# Antibody mutations against a chemotaxis signal transduction protein

The target is a chemotaxis signal transduction protein from Zetaproteobacteria, possibly a single domain of it. Its site spans strands and loops, mixing charged and hydrophobic side chains.

Target sequence: MLDMLHVVIGGEPALIRSSQIREVLRPHELTPVPMGPDHLLGLANIHGQIVCIIDAGRVTMLPSAEQPGTTHTRFLLLRDPAMHVGIQVDNVLGIRRIPEHELTGECLVQQITVDDLPVSVLDCRQLLHGEKAGLPG

Starting antibody Fv: VH: QVQLVQSGAEVKKPGASVKVSCKASGYGFLSSLSHWVRQAPGQGLEWMGRIYPRYGITKYAPRLQDRVTMTRDTSTSTVYMELSSLRSEDTAVYYCARLDLATLASMYWGQGTTVTVSS VL: DVVMTQSPLSLPVTLGQPASISCKSSQSLDPGILYSYLNWFQQRPGQSPRRLIYEFSKRASGVPDRFSGSGSGTDFTLKISRVEAEDVGVYYCMQTIKGLSTFGQGTRLEIK

Computed backbone of the complex, before any changes:
């Protein structure tokens, strides 16, 4: 069984391996980066560290949210030894467990079935590996 | 603000079909699960099934599976429940309910639709 | 198929006193995203149902903190710490396993 963080991206439920997330935070003030990539929301000062915050919806190509941003918005700090990157999600609903055999690939986004519904799984290591443009470190 | 408005009361004969609509206003129609629940006079609640409007994916209670169909129209933010081969024991109030998938904390209910099946 | 059994079926309570409603599932409800949830609902006389508790113990939006849910496995409890006049009605548990849901038979709460 794998522990998965149950999140909302673009108004849709999604899962992220809990082991890939260092911390879940309320949003911090963002400093815009002029001429940065479209998925880069800005820079945040988190515990004295400058962290790049990325829009999870834009990097996953999931449907757009039907309503404006809410008080449920969260930053997920990614667990990486060298990179200080976070993603913004629309909500964090809790932690779920899934059988390990449900995850068979190393794609940025993989779909699985939960309760006969399609649910996207975001692989944050693939996000860091494949996203050299616009990311520090 | 989310509001669910259901179609009006229906009187049907045994063997007929009924189709009840549930129109949502406000945000989140596609980011929801729509449930249908019925309640016969003086009885408890019975879950009939659910639909995920974004993809049209359904799950039905096994004892109704052969007679119930749930559909949606995304352009009007409306879900439908159709029950065929009606019997007198299908006389009930039919409720639609909408679970908000963005929070899981909010569930909205329609006003109910009375369906009477009499010979 | 999963059967949900509530007790008691009728619960007379004095205003201001606690109330407790039990719900037993014929199958264990495992926590996790795959397949199992337990919810509690209230239906006041003449009204549509209203959800009180979701995911075993989380209060739904707008539900007073005098309502709490607890339990695991097959045994679950809804508690009202201090019953108020507006709490009169019928209370239902509902399980969901792999997208299929089943209500308990209901518990009628009445004020003595």

Every structure and outcome here is computed, with nothing measured. Numbering is sequential along each chain. Each mutant is built from and compared with the parent, the best design so far.

1. Does heavy-chain Ser31Tyr + Ala102Leu + light-chain Gly99Lys retain less predicted affinity than the parent? Yes, far less. In the parent, heavy-chain Ser31 hydrogen-bonds to the backbone of target Gly11, heavy-chain Ala102 bonds through its backbone to target Asn91, and light-chain Gly99 grazes target Asp115. The mutant cannot be placed reliably. All three replacements are larger, so crowding is plausible.

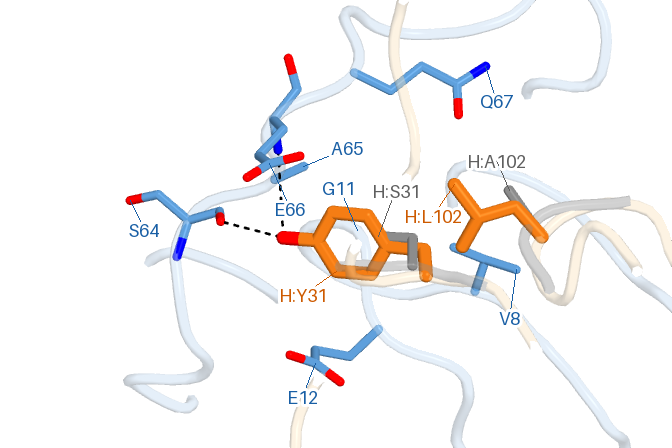
Heavy-chain Ser31Tyr + Ala102Leu near target Val8, Gly11 and Glu66, with old side chains gray, new ones orange and target residues blue. These views use one predicted model apiece and draw its polar contacts as dashes; the discussion ignores those that don't recur across predictions.

2. Up, down or flat: where does heavy-chain Arg54Trp + Tyr55Phe + light-chain Gly32Phe send predicted binding? Sharply down. Heavy-chain Arg54 normally forms a salt bridge with target Glu12, heavy-chain Tyr55 rests on target Pro118, and light-chain Gly32 skims target Arg96 and Arg97. No dependable binding arrangement emerges. Tryptophan cannot supply the salt bridge, though any of the mutations could contribute.

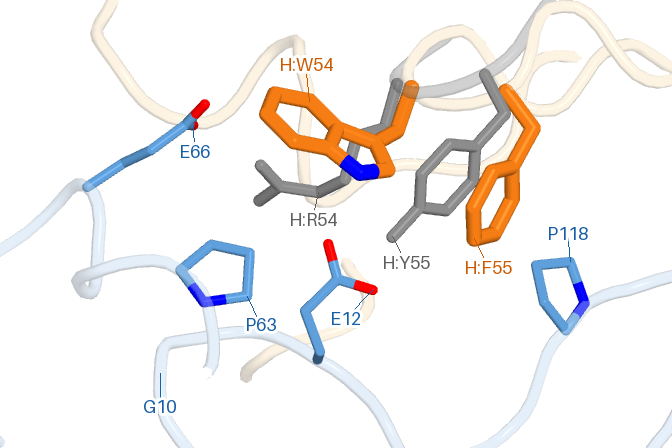
Heavy-chain Arg54Trp + Tyr55Phe, overlaid on the parent's pose, with target Glu12, Pro63 and Pro118.

3. Would the antibody be expected to bind better or worse after heavy-chain Tyr27Met + Tyr52Ala + Lys59Glu? Much worse. The parent's Tyr27 lies against target Gln67, its Tyr52 engages target Glu12 and Leu117, and its Lys59 pairs with target Asp116. The new geometry is uncertain, but losing a ring and setting acid against acid are both likely costs.

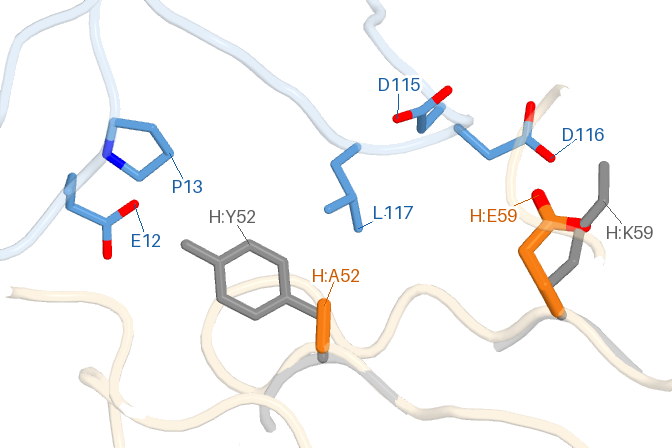
Heavy-chain Tyr52Ala + Lys59Glu, overlaid on the parent's pose, with target Glu12, Asp116 and Leu117.

4. Does heavy-chain Tyr52Pro hold less modelled affinity than the parent? Yes, much less. Tyrosine hydrogen-bonds to target Glu12 while leaning on target Leu117, whereas the mutant finds no convincing fit. Proline lacks both the hydroxyl and the aromatic ring, and may also distort the CDR-H2 loop.

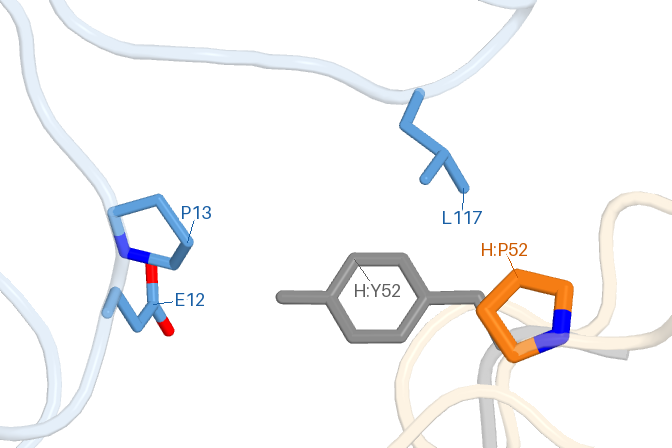
Heavy-chain Tyr52Pro with target Glu12, Pro13 and Leu117.

5. Is computed binding up, down or flat with light-chain Tyr35Arg? Down. The tyrosine only brushes target Asp115. Arginine might seem a natural partner for that acid, but the mutant's placement is too uncertain to show a salt bridge or explain the loss.

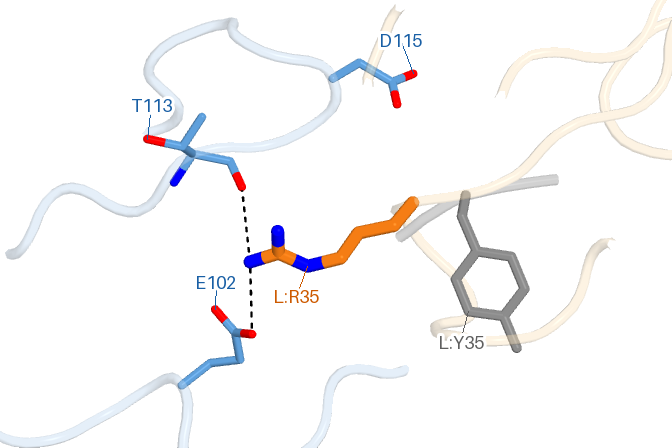
Light-chain Tyr35Arg with target Glu102, Thr113 and Asp115.

6. Is binding predicted to be better or worse after heavy-chain Arg54Ser + Ile57Arg + light-chain Pro31Ala? Far worse. No trustworthy complex emerges. Serine cannot replace the salt bridge to target Glu12, and arginine may suit the hydrophobic target Leu117 and Pro118 less than heavy-chain Ile57 does. Light-chain Pro31 has only a glancing contact with target Arg97 to lose.

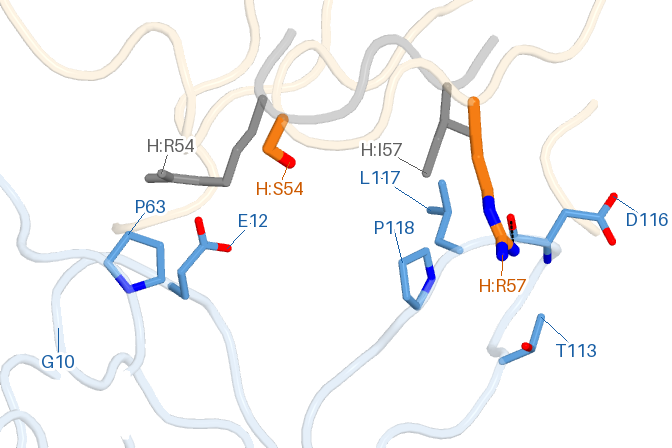
Heavy-chain Arg54Ser + Ile57Arg with target Glu12, Leu117 and Pro118.

7. Does heavy-chain Gly28Asp + Leu104Ile + light-chain Tyr35Val keep less predicted affinity than the parent? Yes, far less. The backbone of heavy-chain Gly28 normally bonds to target Glu66, heavy-chain Leu104 meets target Leu93, and light-chain Tyr35 grazes target Asp115. Aspartate could repel the target's glutamate or strain the loop, but without a reliable structure that is conjecture.

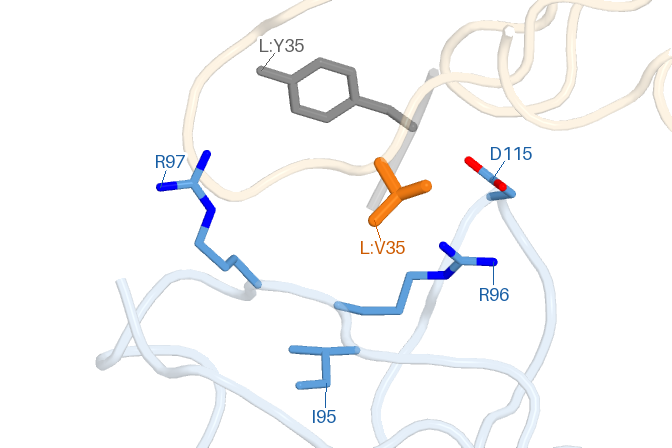
Light-chain Tyr35Val, overlaid on the parent's pose, with target Arg96 and Asp115.

8. Up, down or flat: how does heavy-chain Arg54Gly move modelled binding? Down. Glycine gives up the salt bridge to target Glu12 and the contact with target Pro63. Heavy-chain Ile57 now reaches target Asp116, but heavy-chain Tyr27, Gly28 and Phe29 lose their hold on target Gln67 and Glu66. The arginine may therefore help seat the neighboring CDR-H1 loop too.

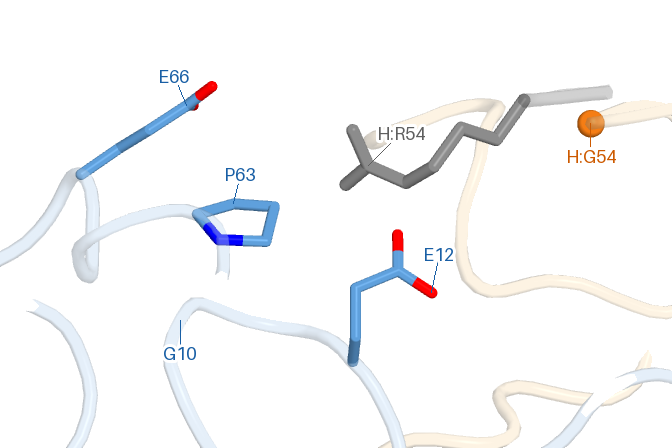
Heavy-chain Arg54Gly with target Glu12, Pro63 and Glu66.

9. Should we expect better or worse binding after heavy-chain Tyr55Arg + light-chain Gly32Glu + Tyr37Trp? Neither, it should be similar. Heavy-chain Arg55 keeps the contact with target Pro118, and light-chain Glu32 turns a faint touch on target Arg97 into a salt bridge. However, light-chain position 37 no longer brushes target Asp115, and light-chain Lys58 loses its bond to the backbone of target Leu93. Gains and losses may cancel, and the parent stays.

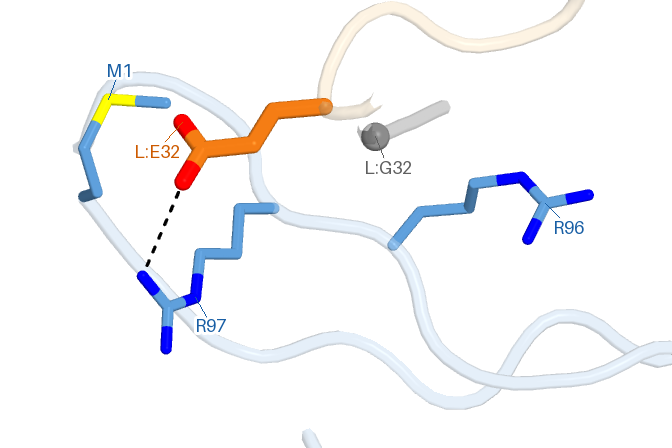
Light-chain Gly32Glu with target Arg96 and Arg97.

10. Does light-chain Pro31Tyr retain less computed affinity than the parent? No, it holds more, and becomes the new parent. Proline just reaches target Arg97, while tyrosine makes no consistent target contact, so direct interactions do not explain the gain. Removing proline's backbone constraint might let CDR-L1 settle differently.

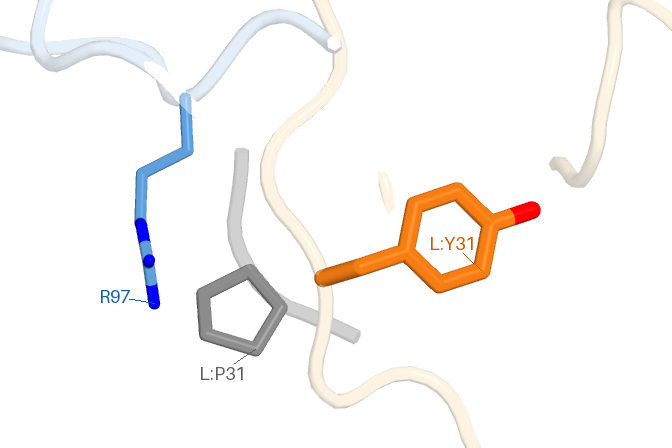
Light-chain Pro31Tyr with target Arg97.

11. Does predicted binding go up, go down or stay flat with heavy-chain Ala102Arg + Met107Phe + light-chain Tyr35Phe? Up, and all three mutations carry forward. Heavy-chain Arg102 keeps the backbone bond to target Asn91 and adds contact with target Val8 and Gly11, plausibly through its longer reach. Light-chain Phe35 sits against target Leu117, as the tyrosine does in the current parent, and gains a backbone hydrogen bond to target Asp115. Heavy-chain Tyr55 also gains a bond to target Glu12, while heavy-chain position 107 has no lasting contact either way. No single mutation can claim the credit.

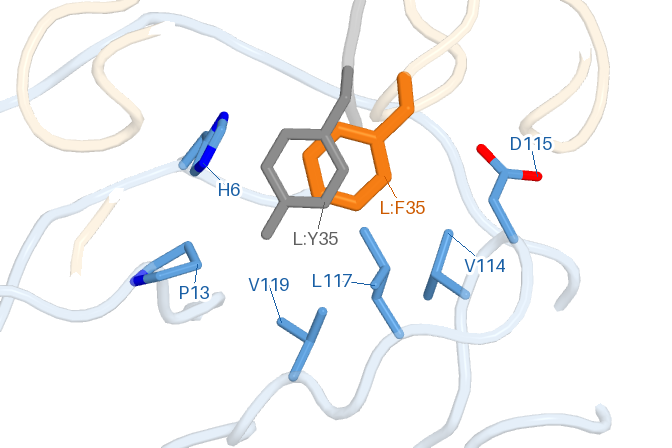
Light-chain Tyr35Phe with target Pro13, Asp115 and Leu117.

12. Would modelled binding be better or worse after heavy-chain Ala105Glu + light-chain Tyr31Pro + Ile97Leu? Neither, it is about the same, so the parent stays. Heavy-chain position 105 and light-chain position 97 make no regular target contact before or after. The restored proline skims target Arg96, and heavy-chain Ile57 picks up target Asp116. Light-chain Tyr31 may matter less in this setting, or the other mutations may offset its loss.

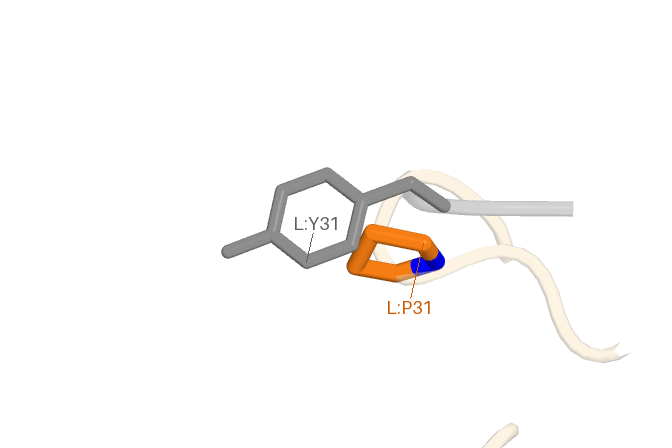
Light-chain Tyr31Pro, with no target residue close enough to draw.

13. Does light-chain Tyr37Ser keep less predicted affinity than the parent? No, it keeps about the same, and is not carried forward. Tyrosine makes marginal contact with target Arg96 and serine makes none that persists, suggesting the ring contributes little here.

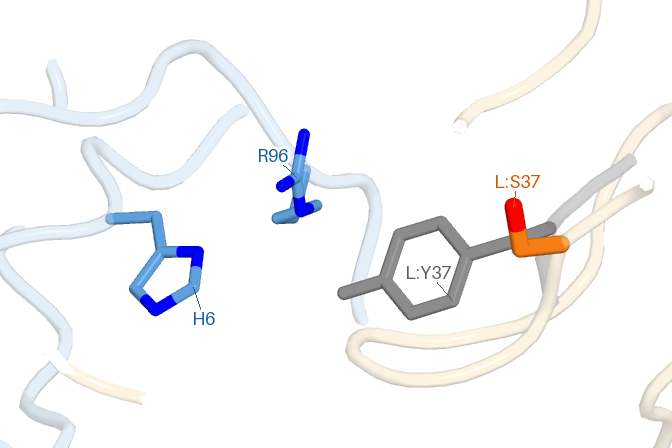
Light-chain Tyr37Ser with target His6 and Arg96.

14. Up, down or flat: what does heavy-chain Ile57Tyr + light-chain Phe35Trp + Glu55Tyr do to computed binding? Steeply down. Heavy-chain Tyr57 still meets target Pro118. Light-chain Trp35 spreads across target Pro13, Asp115, Leu117 and Val119 but loses its backbone hydrogen bond, while light-chain Tyr55 touches target Arg96 without the former salt bridge. Heavy-chain Arg102 also leaves target Gly11. Added bulk seems a poor substitute for those polar interactions.

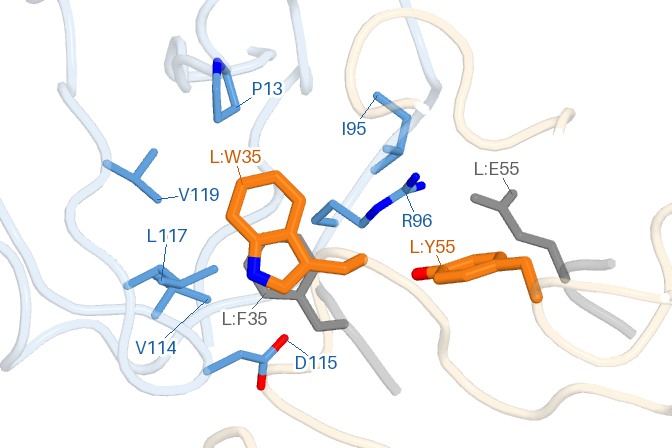
Light-chain Phe35Trp + Glu55Tyr with target Arg96, Asp115 and Leu117.

15. Would the antibody be predicted to bind better or worse after heavy-chain Arg54Tyr? Much worse, apparently. Arginine pairs with target Glu12, and the tyrosine mutant has no well-defined placement. Both a tiny and a large neutral replacement fall short on their own, which points to a need for positive charge.

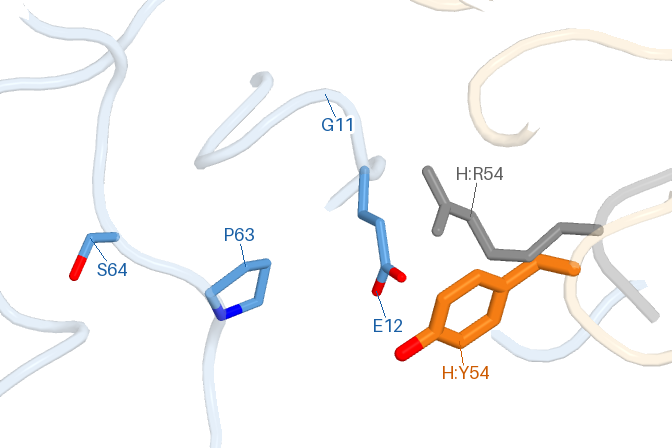
Heavy-chain Arg54Tyr with target Gly11, Glu12 and Pro63.

16. Does heavy-chain Tyr27His + Ile57Trp + light-chain Leu34Ile retain less expected affinity than the parent? Yes, far less. Heavy-chain His27 lets go of target Gln67. Light-chain Ile34 loses target His6 but keeps target Leu15, Arg96, Val114 and Val119. Heavy-chain Trp57 extends from target Pro118 onto target Thr113, Asp116 and Leu117, a wider footprint that may fail to compensate or may itself crowd the site.

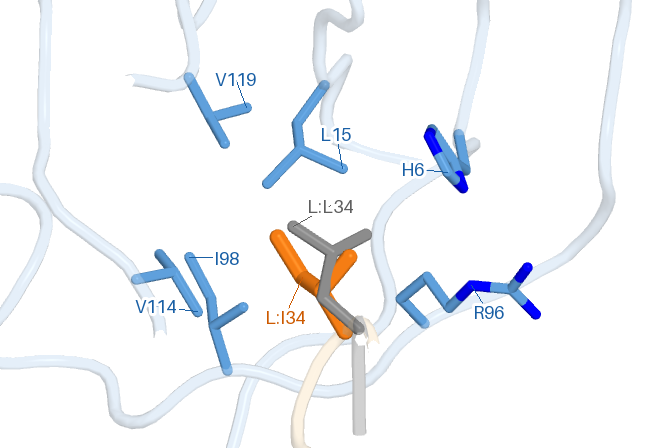
Light-chain Leu34Ile with target His6, Leu15, Val114 and Val119.

The best design overall is mutant 11, carrying heavy-chain Ala102Arg + Met107Phe and light-chain Pro31Tyr + Tyr35Phe. It is predicted to bind far better than the start, with moderate confidence in its interface.

Final sequence: VH: QVQLVQSGAEVKKPGASVKVSCKASGYGFLSSLSHWVRQAPGQGLEWMGRIYPRYGITKYAPRLQDRVTMTRDTSTSTVYMELSSLRSEDTAVYYCARLDLRTLASFYWGQGTTVTVSS VL: DVVMTQSPLSLPVTLGQPASISCKSSQSLDYGILFSYLNWFQQRPGQSPRRLIYEFSKRASGVPDRFSGSGSGTDFTLKISRVEAEDVGVYYCMQTIKGLSTFGQGTRLEIK

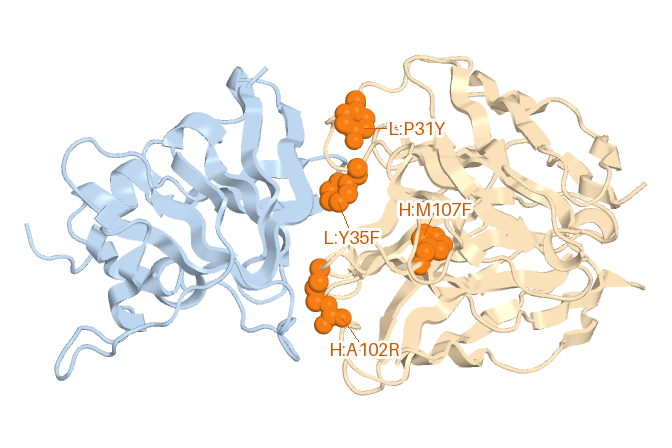
The final complex, with the target pale blue, the antibody pale orange and side chains that differ from the start as orange spheres.

So what does this target want? The predictions favor matched charges: heavy-chain Arg54 against target Glu12 has the clearest support, with heavy-chain Lys59 facing target Asp116 and light-chain Glu55 facing target Arg96. They also favor aromatic and hydrophobic side chains around target Leu117 and Pro118, supplied by heavy-chain Leu33, Tyr52 and Ile57 and light-chain Phe35. Light-chain Leu34 covers target Leu15, Val114 and Val119, and heavy-chain Leu104 covers target Leu93.

The favored design also keeps backbone hydrogen bonds from heavy-chain residues 28 to 30 to target Glu66, and places the long heavy-chain Arg102 over target Val8 and Gly11. Light-chain position 37 looks tolerant. The predictions argue against neutral residues at heavy-chain 54, proline at heavy-chain 52 and arginine at light-chain 35. More tentatively, since the evidence comes from combined mutations, they disfavor enlarging heavy-chain Ile57 or trading salt bridges for aromatic bulk.